# Nanobody mutations against an archaeal Toprim domain-containing protein

Target, a Toprim domain-containing protein from Archaea (possibly a single domain of it): MTKSKMSSRELERAEYFIKFIDELKIENRDNDLLILVEGKNDILALRLLGFEGPIKPIKGKRLPDLIDEILLEYSRVLILSDWDVEGERLYKKIKFLLESYGIKVEDRYRKEIKSFAKKDVKDVEGLYVYVSGLKSKTRANI

Starting nanobody, numbered sequentially along the chain: QVQLVESGGGLVQAEGSLRLSCLVSGDDIAESNLGWYRQAPGKQREFVARILPTGFLLYADSVRGRFTISKDNSKKTLYLQMGSLQPEDTAVYYCRLSSRRSYWGQGTQVTVSS

Backbone model:
């Protein structure tokens, strides 16, 4: 039962991803990056990860009202809808609407999370669990 | 280094007109997010008008029909033409350029007397 220990390569990858998340937190706090998530539980999950900047839920608002709010104040948006079929459809719809007005949708963070975590992360709540697990394992690998 | 300098503020009578200018240095404004915001004493800064990179224009309801936002890319200047001014328009007006981060000017005072 040693599956929780990481090889040296796995440790380096885990530390890279933890650092990647830390850099994303800085973009959200300091560099005008609005993060869209599906619901209020996803907001809580990001706050527990230490995200301090603007986060808005997609659910609970009519889409045109959400878009109007974004257009008044934001120029850069990261869309972290669920990484399933419905979440990808929602991502594409919101991305299309925002880009039609010239709002920059930052795709690389969403893509990097999916590429790194693959099947282990399906939503933002899962991202919190995943990152917490990586941090626990890297400390155990001292 | 991006810098924004507002000018054109001043004292004007109600129903008067004023044109604010914002000179941008250190960047090209052709495809930038550009906007005007204002802050009255004791109030939070509020949105006035914005030009999106696609050319769409946005206005606060309180100024729609009275104010016109525009720009001149060759002069690297953002404008706010303010007409039918009322005392409630009294505020410090700030221009903003948004890219990876926001850049703000120092502000220019507009005072509308009755």
């Amino acid at each position: 039962m040693t599956k929780s220990k990481m090889s040296s390569r796995e440790l380096e990858r885990a530390e890279y991803f933890i650092k990647f998340i830390d850099e994303l937190k800085i973009e959200n706090r300091d560099n005008d990056l609005l993060i869209l998530v599906e619901g209020k539980n996803d907001i809580l999950a990001l706050r527990l990860l230490g995200f301090e900047g603007p986060i808005k839920p997609i659910k609970g608002k009519r889409l045109p009202d959400l878009i109007d709010e974004i257009l008044l104040e934001y120029s850069r948006v990261l869309i972290l809808s669920d990484w399933d079929v419905e979440g990808e459809r929602l991502y594409k719809k919101i991305k299309f609407l925002l880009e039609s007005y010239g709002i920059k949708v930052e795709d690389r963070y969403r893509k990097e999370i999916k590429s790194f975590a693959k099947k282990d992360v399906k939503d933002v709540e899962g991202l919190y669990v995943y990152v917490s697990g990586l941090k626990s394992k890297t400390r155990a690998n001292i | 280094q991006v810098q924004l300098v507002e000018s054109g503020g001043g004292l004007v009578q109600a129903e008067g007109s004023l044109r604010l200018s914002c000179l941008v240095s250190g960047d090209d404004i052709a495809e930038s997010n550009l906007g005007w915001y204002r802050q009255a004493p004791g109030k939070q800064r509020e949105f006035v008008a914005r030009i999106l990179p696609t050319g769409f224009l946005l206005y606060a309801d309180s100024v729609r029909g009275r104010f016109t936002i525009s720009k001149d890319n060759s002069k690297k200047t953002l404008y706010l033409q303010m007409g039918s001014l009322q005392p409630e328009d009294t505020a410090v007006y700030y221009c903003r350029l948004s890219s990876r981060r926001s850049y703000w000017g120092q502000g220019t005072q507009v005072t509308v007397s009755s």

All structures and binding changes here are computed predictions, not measurements.

## CDR2 and the target surface around Leu71 and Tyr101

The first variant carries L52P and F56Y in the binder's CDR2, where Leu52 and Phe56 both rest against target Tyr101. The prediction is that the pair greatly weakens binding. No reliable bound arrangement emerges. Proline may distort the loop, or the added hydroxyl may fit poorly, and the starting design remains the running best.

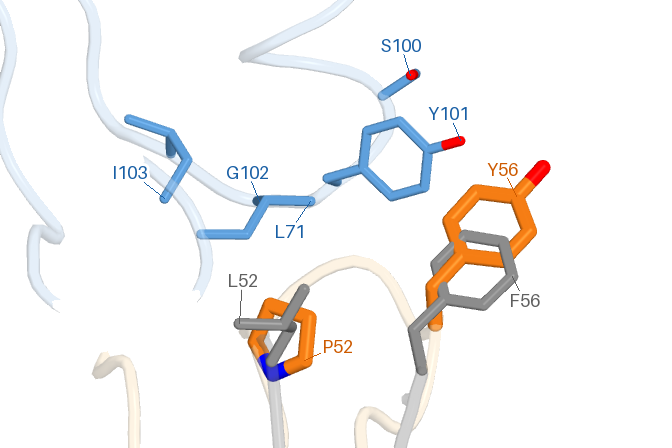
L52P and F56Y with target Leu71 and Ser100 to Ile103, showing old side chains in gray, new ones in orange and target residues in blue. Only one of the repeated predictions is pictured each time, with dashes for its possible hydrogen bonds; the discussion ignores those that don't recur across predictions.

R50K and T54S are chemically conservative mutations. Binder Arg50 hydrogen-bonds to target Ser75 and the backbone of Leu71 and Tyr74, while Thr54 touches target Tyr101 and bonds to its backbone. Introducing them sharply decreases predicted affinity. The binder's placement becomes uncertain, perhaps because lysine cannot bridge acceptors as arginine's broad guanidinium does, or because serine lacks threonine's methyl group.

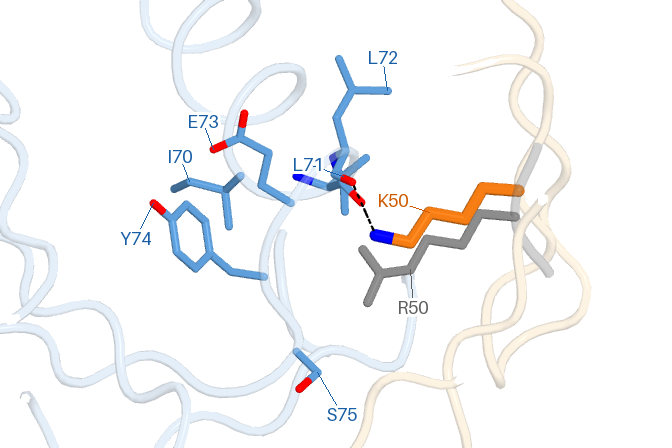
R50K beside target Ile70 to Ser75.

L52P and F56R again replace the binder's leucine and phenylalanine against target Tyr101. The change seems to hurt modelled binding badly, and leaves no trustworthy contacts to inspect. Proline is a plausible cause, being shared with the first variant, but both variants also give up Phe56.

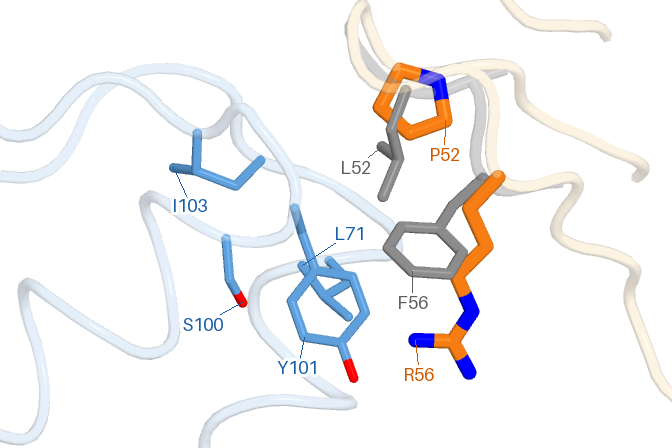
L52P and F56R laid onto the earlier design's pose, with target Leu71, Ser100, Tyr101 and Ile103.

R50W replaces the arginine that bonds to the target backbone, and S98T alters a CDR3 serine that only grazes target Ser75. This mutant is expected to bind far less avidly than the running best. It has no dependable docking position. A bulky indole would probably struggle to reproduce arginine's hydrogen bonds, though its effect is not separated from that of S98T.

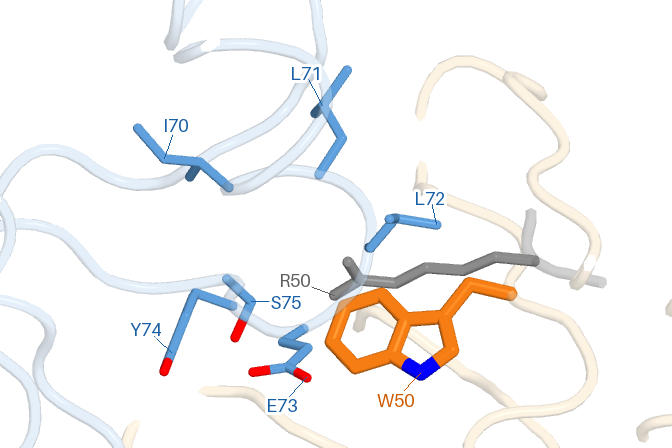
R50W with target Ile70 to Ser75.

## The loops around target Ser75 and Leu71

N33Q lengthens a CDR1 residue lying against target Ser75, and S99E puts an acid where the binder brushes target Arg76. In the model, these mutations keep affinity about the same. Gln33 still meets Ser75, and the backbone of Glu99 bonds to it, while binder Arg50 loses its own bond to that serine. The gain and loss may cancel, and neither mutation is kept.

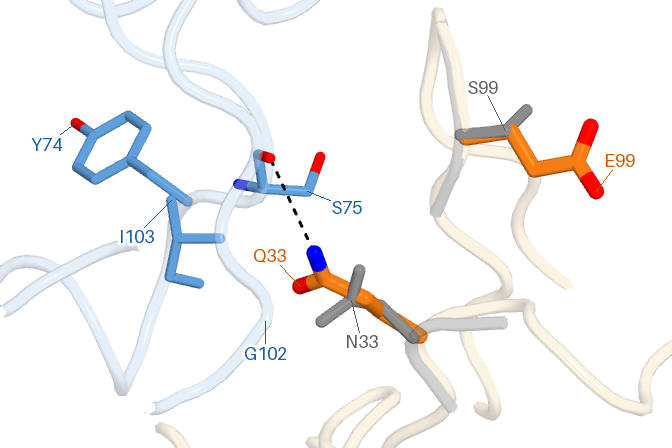
N33Q and S99E near target Tyr74, Ser75, Gly102 and Ile103.

L52F and L58D replace binder leucines that contact target Tyr101 and Leu71, respectively. The expectation is that they weaken binding severely. The complex cannot be modelled with confidence. A carboxylate beside the nonpolar Leu71 is likely to be costly, and phenylalanine may crowd Tyr101.

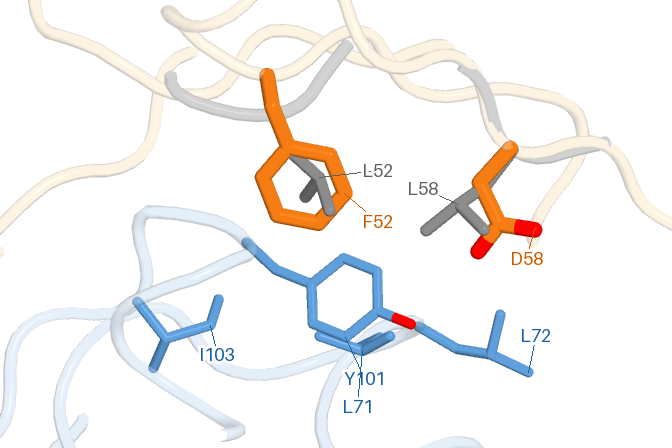
L52F and L58D laid onto the earlier design's pose, with target Leu71, Leu72, Tyr101 and Ile103.

R50Y and L58F bring aromatic rings to target Leu71, whose backbone bonds to binder Arg50 and which also touches binder Leu58. Introducing the pair greatly decreases computed affinity. No convincing complex results. Tyrosine probably cannot replace arginine's spread of donors, and either ring could be the wrong shape for this helix end.

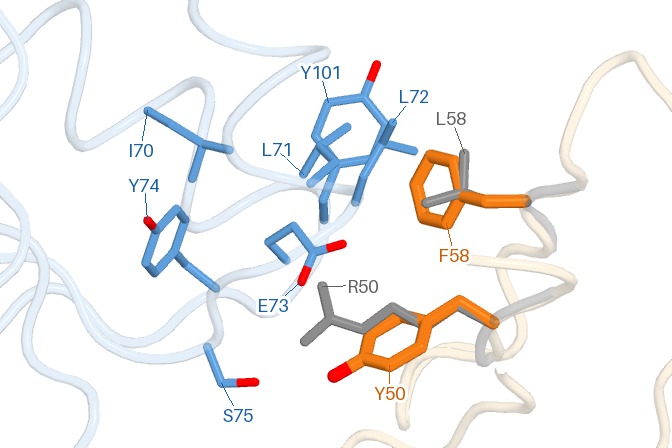
R50Y and L58F laid onto the earlier design's pose, with target Ile70 to Ser75 and Tyr101.

S98A and S99E alter CDR3 serines that make only glancing contact with target Ser75 and Arg76, respectively. The change seems to do essentially nothing to predicted binding and is not carried forward. Both new residues stay at the margin. Glu99 forms no salt bridge with Arg76, which may explain why its charge brings no benefit.

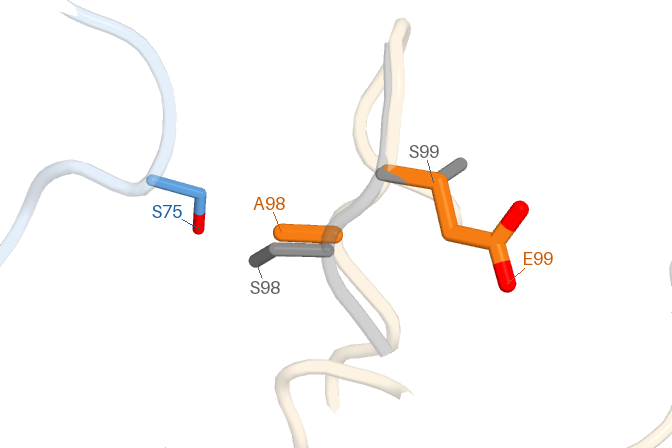
S98A and S99E beside target Ser75.

## The target's Gly102 loop, Leu71 helix and Glu27 edge

A30S changes a CDR1 residue with no lasting target contact, and P53V replaces the CDR2 proline resting on target Gly102. The mutant is predicted to bind far more avidly than the running best and takes its place, so both mutations are carried forward. Ser30 makes no lasting contact either, Val53 still touches Gly102, and binder Asn33 now meets target Ser75 through a hydrogen bond instead of packing. These contacts do not explain so large a gain. Removing proline might let CDR2 settle better, but neither mutation is tested alone.

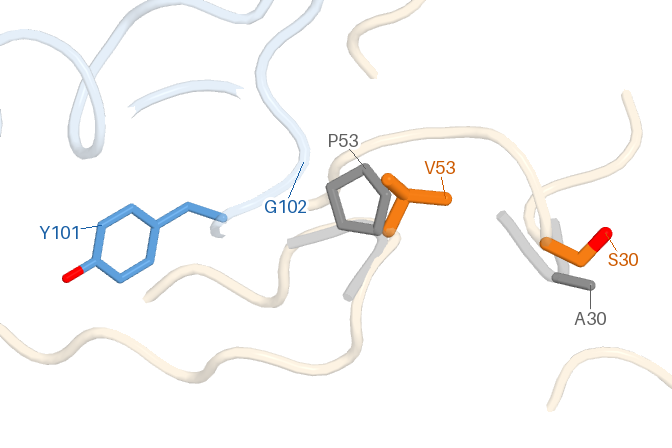
P53V and A30S with target Tyr101 and Gly102.

R50M removes the binder's donors to the backbone of target Leu71 and Tyr74. Its partner, R100H, replaces a CDR3 arginine that forms a salt bridge with target Glu27 and a backbone hydrogen bond to the like-charged target Arg76. Together they lower modelled affinity drastically, with no well-defined binding mode. Methionine is long and flexible but cannot donate hydrogen bonds, suggesting that reach alone is insufficient at position 50.

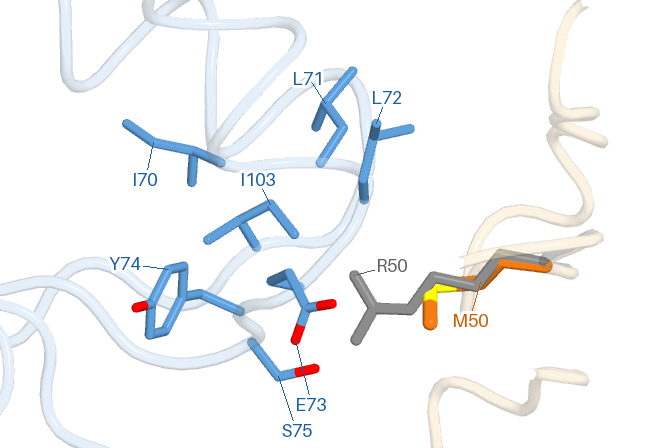
R50M laid onto the earlier design's pose, with target Ile70 to Ser75 and Ile103.

N33T and L58S change the asparagine bonded to target Ser75 and the leucine against target Leu71. The prediction is that binding weakens greatly. The binder cannot be placed reliably. Serine may leave Leu71 without a nonpolar partner, and the branched threonine could also disturb CDR1.

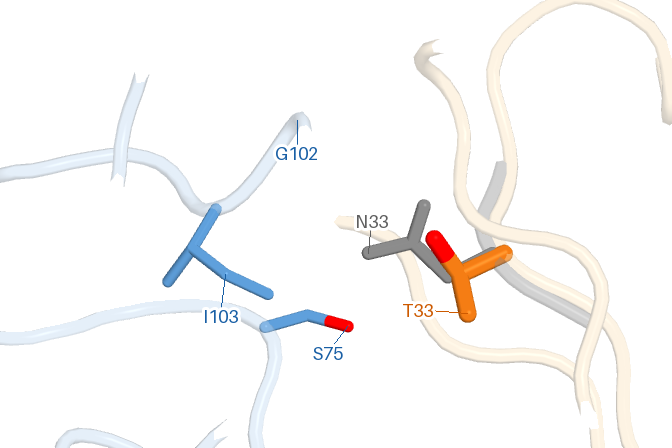
N33T laid onto the earlier design's pose, with target Ser75, Gly102 and Ile103.

N33M replaces the same asparagine at target Ser75, while R100Q neutralizes the arginine paired with target Glu27. Introducing them decreases predicted affinity. Met33 spreads across target Ser75, Gly102 and Ile103, and Gln100 keeps the backbone bond to target Arg76 without the salt bridge. Elsewhere in the binder, Arg50 loses its bond to Ser75, Val53 its contact with Gly102, and Thr54 its bond to the target Tyr101 backbone. Methionine may be displacing its neighbors, although the lost charge could contribute.

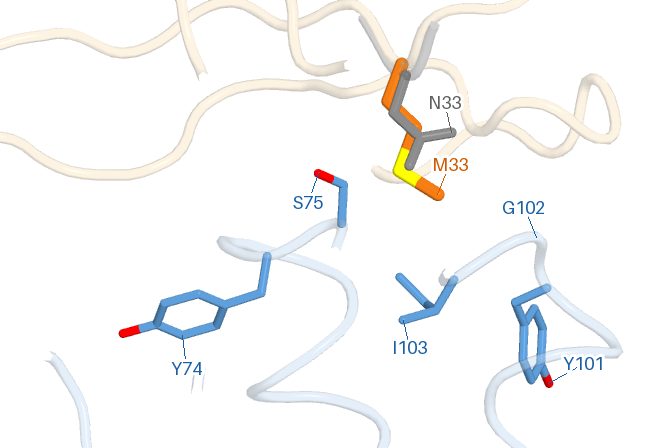
N33M among target Tyr74, Ser75 and Tyr101 to Ile103.

V53N makes the binder residue on target Gly102 polar, and L58W enlarges the one on target Leu71. The change seems to hurt computed binding a great deal. With no credible complex, the cause is uncertain: tryptophan may be too large, or asparagine may shed water without finding a hydrogen-bond partner.

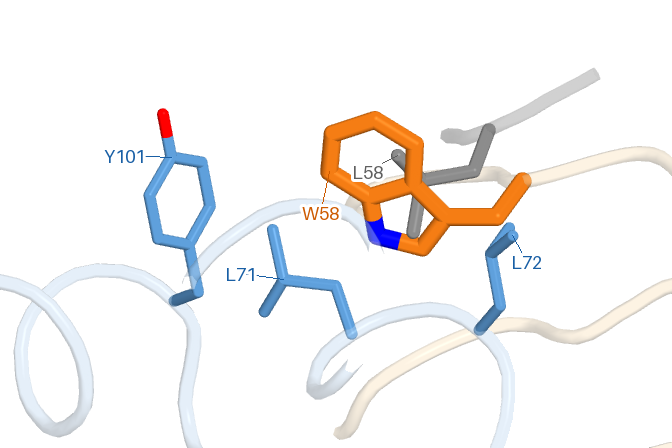
L58W with target Leu71, Leu72 and Tyr101.

## Target Ser75 and the surfaces on either side

S98N extends the serine that skims target Ser75, and R100Y replaces the arginine at target Glu27 and Arg76. This mutant is expected to bind about as well as the running best, which stays unchanged. Asn98 touches and hydrogen-bonds to Ser75. Tyr100 bonds to target Glu27 and Asn31 and leans on the latter, while binder Arg101 loses its bond to Asn31. This edge appears to trade polar contacts with little net effect.

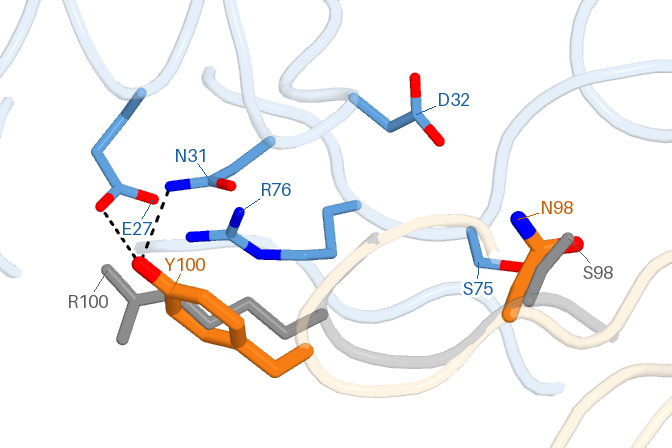
R100Y and S98N with target Glu27, Asn31, Asp32, Ser75 and Arg76.

N33H puts a ring in place of the asparagine bonded to target Ser75, and F56T shrinks a side chain lying on target Tyr101. In the model they raise affinity, and both join the running best. His33 rests against target Ser75 and Gly102 and hydrogen-bonds to the Gly102 backbone, while Thr56 still reaches Tyr101. Binder Arg50 loses its bond to Ser75, and Thr54 its bond to the Tyr101 backbone. Histidine may suit this spot by combining a flat surface with a donor for exposed backbone, but Thr56 could share the credit.

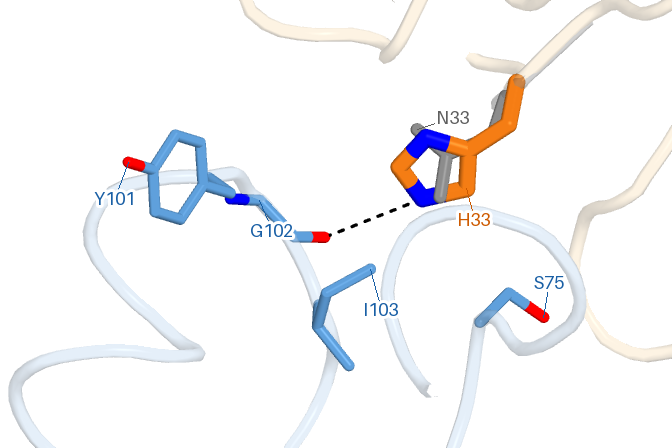
N33H with target Ser75 and Tyr101 to Ile103.

S32N changes a CDR1 residue without a persistent target contact, and R100S shortens the arginine that pairs with target Glu27 close to target Arg76. The expectation is that binding stays about the same, and neither mutation is kept. Asn32 finds no stable partner, Ser100 only brushes target Asn31 and Arg76, and binder Tyr37 gains contact with target Glu73. Relief from repulsion by Arg76 may offset the lost salt bridge.

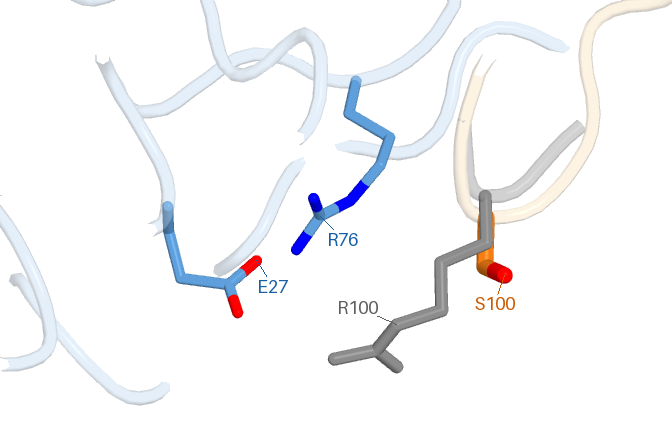
R100S with target Glu27 and Arg76.

L52I moves the branch point of the leucine against target Tyr101, and S98A trims the serine grazing target Ser75. Introducing them greatly decreases predicted affinity. Ile52 scarcely reaches target Leu71 and Tyr101, and Ala98 only skims target Asp32 and Ser75. Binder His33 stops packing against target Gly102 and Thr56 leaves Tyr101, although Thr54 regains its bond to the Tyr101 backbone and Arg100 settles against target Arg76. Because S98A is tolerated in an earlier pairing, the altered shape at position 52 is the likelier cause.

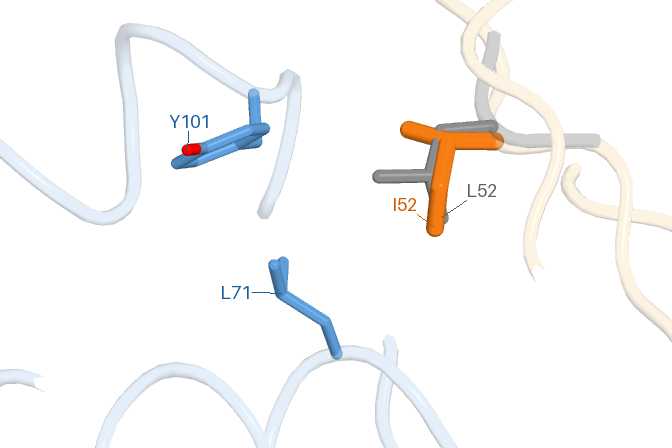
L52I with target Leu71 and Tyr101.

S99G removes the side chain of a binder residue whose backbone now bonds to target Ser75, and R100S again replaces the partner of target Glu27. The change seems to make little difference to modelled binding, so the running best stands. Gly99 keeps the backbone bond, which needs no side chain. Ser100 again sits loosely by target Asn31 and Arg76, and binder Tyr37 again meets target Glu73, supporting the idea that the salt bridge is dispensable.

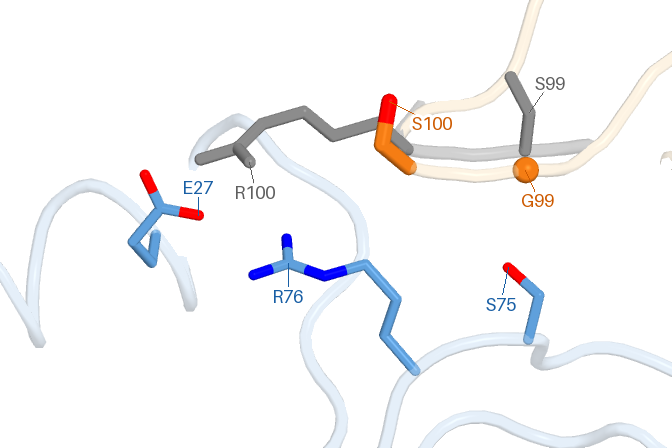
R100S and S99G with target Glu27, Ser75 and Arg76.

## The whole interface

The best design carries A30S, N33H, P53V and F56T. Its interface is modelled with confidence, and it is predicted to bind far better than the starting nanobody.

Final sequence: QVQLVESGGGLVQAEGSLRLSCLVSGDDISESHLGWYRQAPGKQREFVARILVTGTLLYADSVRGRFTISKDNSKKTLYLQMGSLQPEDTAVYYCRLSSRRSYWGQGTQVTVSS

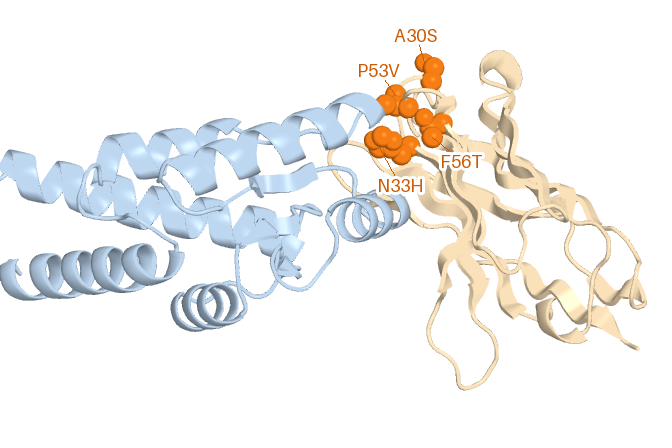
The final complex, with the target in pale blue, the binder in pale orange and the side chains that differ from the start as orange spheres.

The predictions favor a binder that hydrogen-bonds to the target backbone where the Leu71 helix ends. Binder Arg50 engages the backbone of Leu71 and Tyr74, Tyr37 that of Leu72, and Arg96 that of Glu73. Around them, binder Phe47 covers target Leu72, Arg45 and Arg96 form salt bridges with target Glu73, and Arg96 and Ser102 hold target Asp32. Of these positions only 50 is varied, and every variant with lysine, methionine, tyrosine or tryptophan there fares far worse.

They also favor leucine at binder position 52, against target Tyr101, and at 58, against target Leu71 and Leu72. Beside target Tyr101 and Gly102, the preferred binder combination is a hydrogen-bonding histidine at 33, a small nonpolar valine at 53 and compact threonines at 54 and 56, with Ser30 outside the contact surface. Binder positions 98 to 100 accept several side chains without a predicted gain.

The changes to avoid, on these predictions, are replacing Arg50, reshaping Leu52, and putting polar or aromatic residues at 58. Since all mutations come in pairs, these preferences for individual positions remain inferences.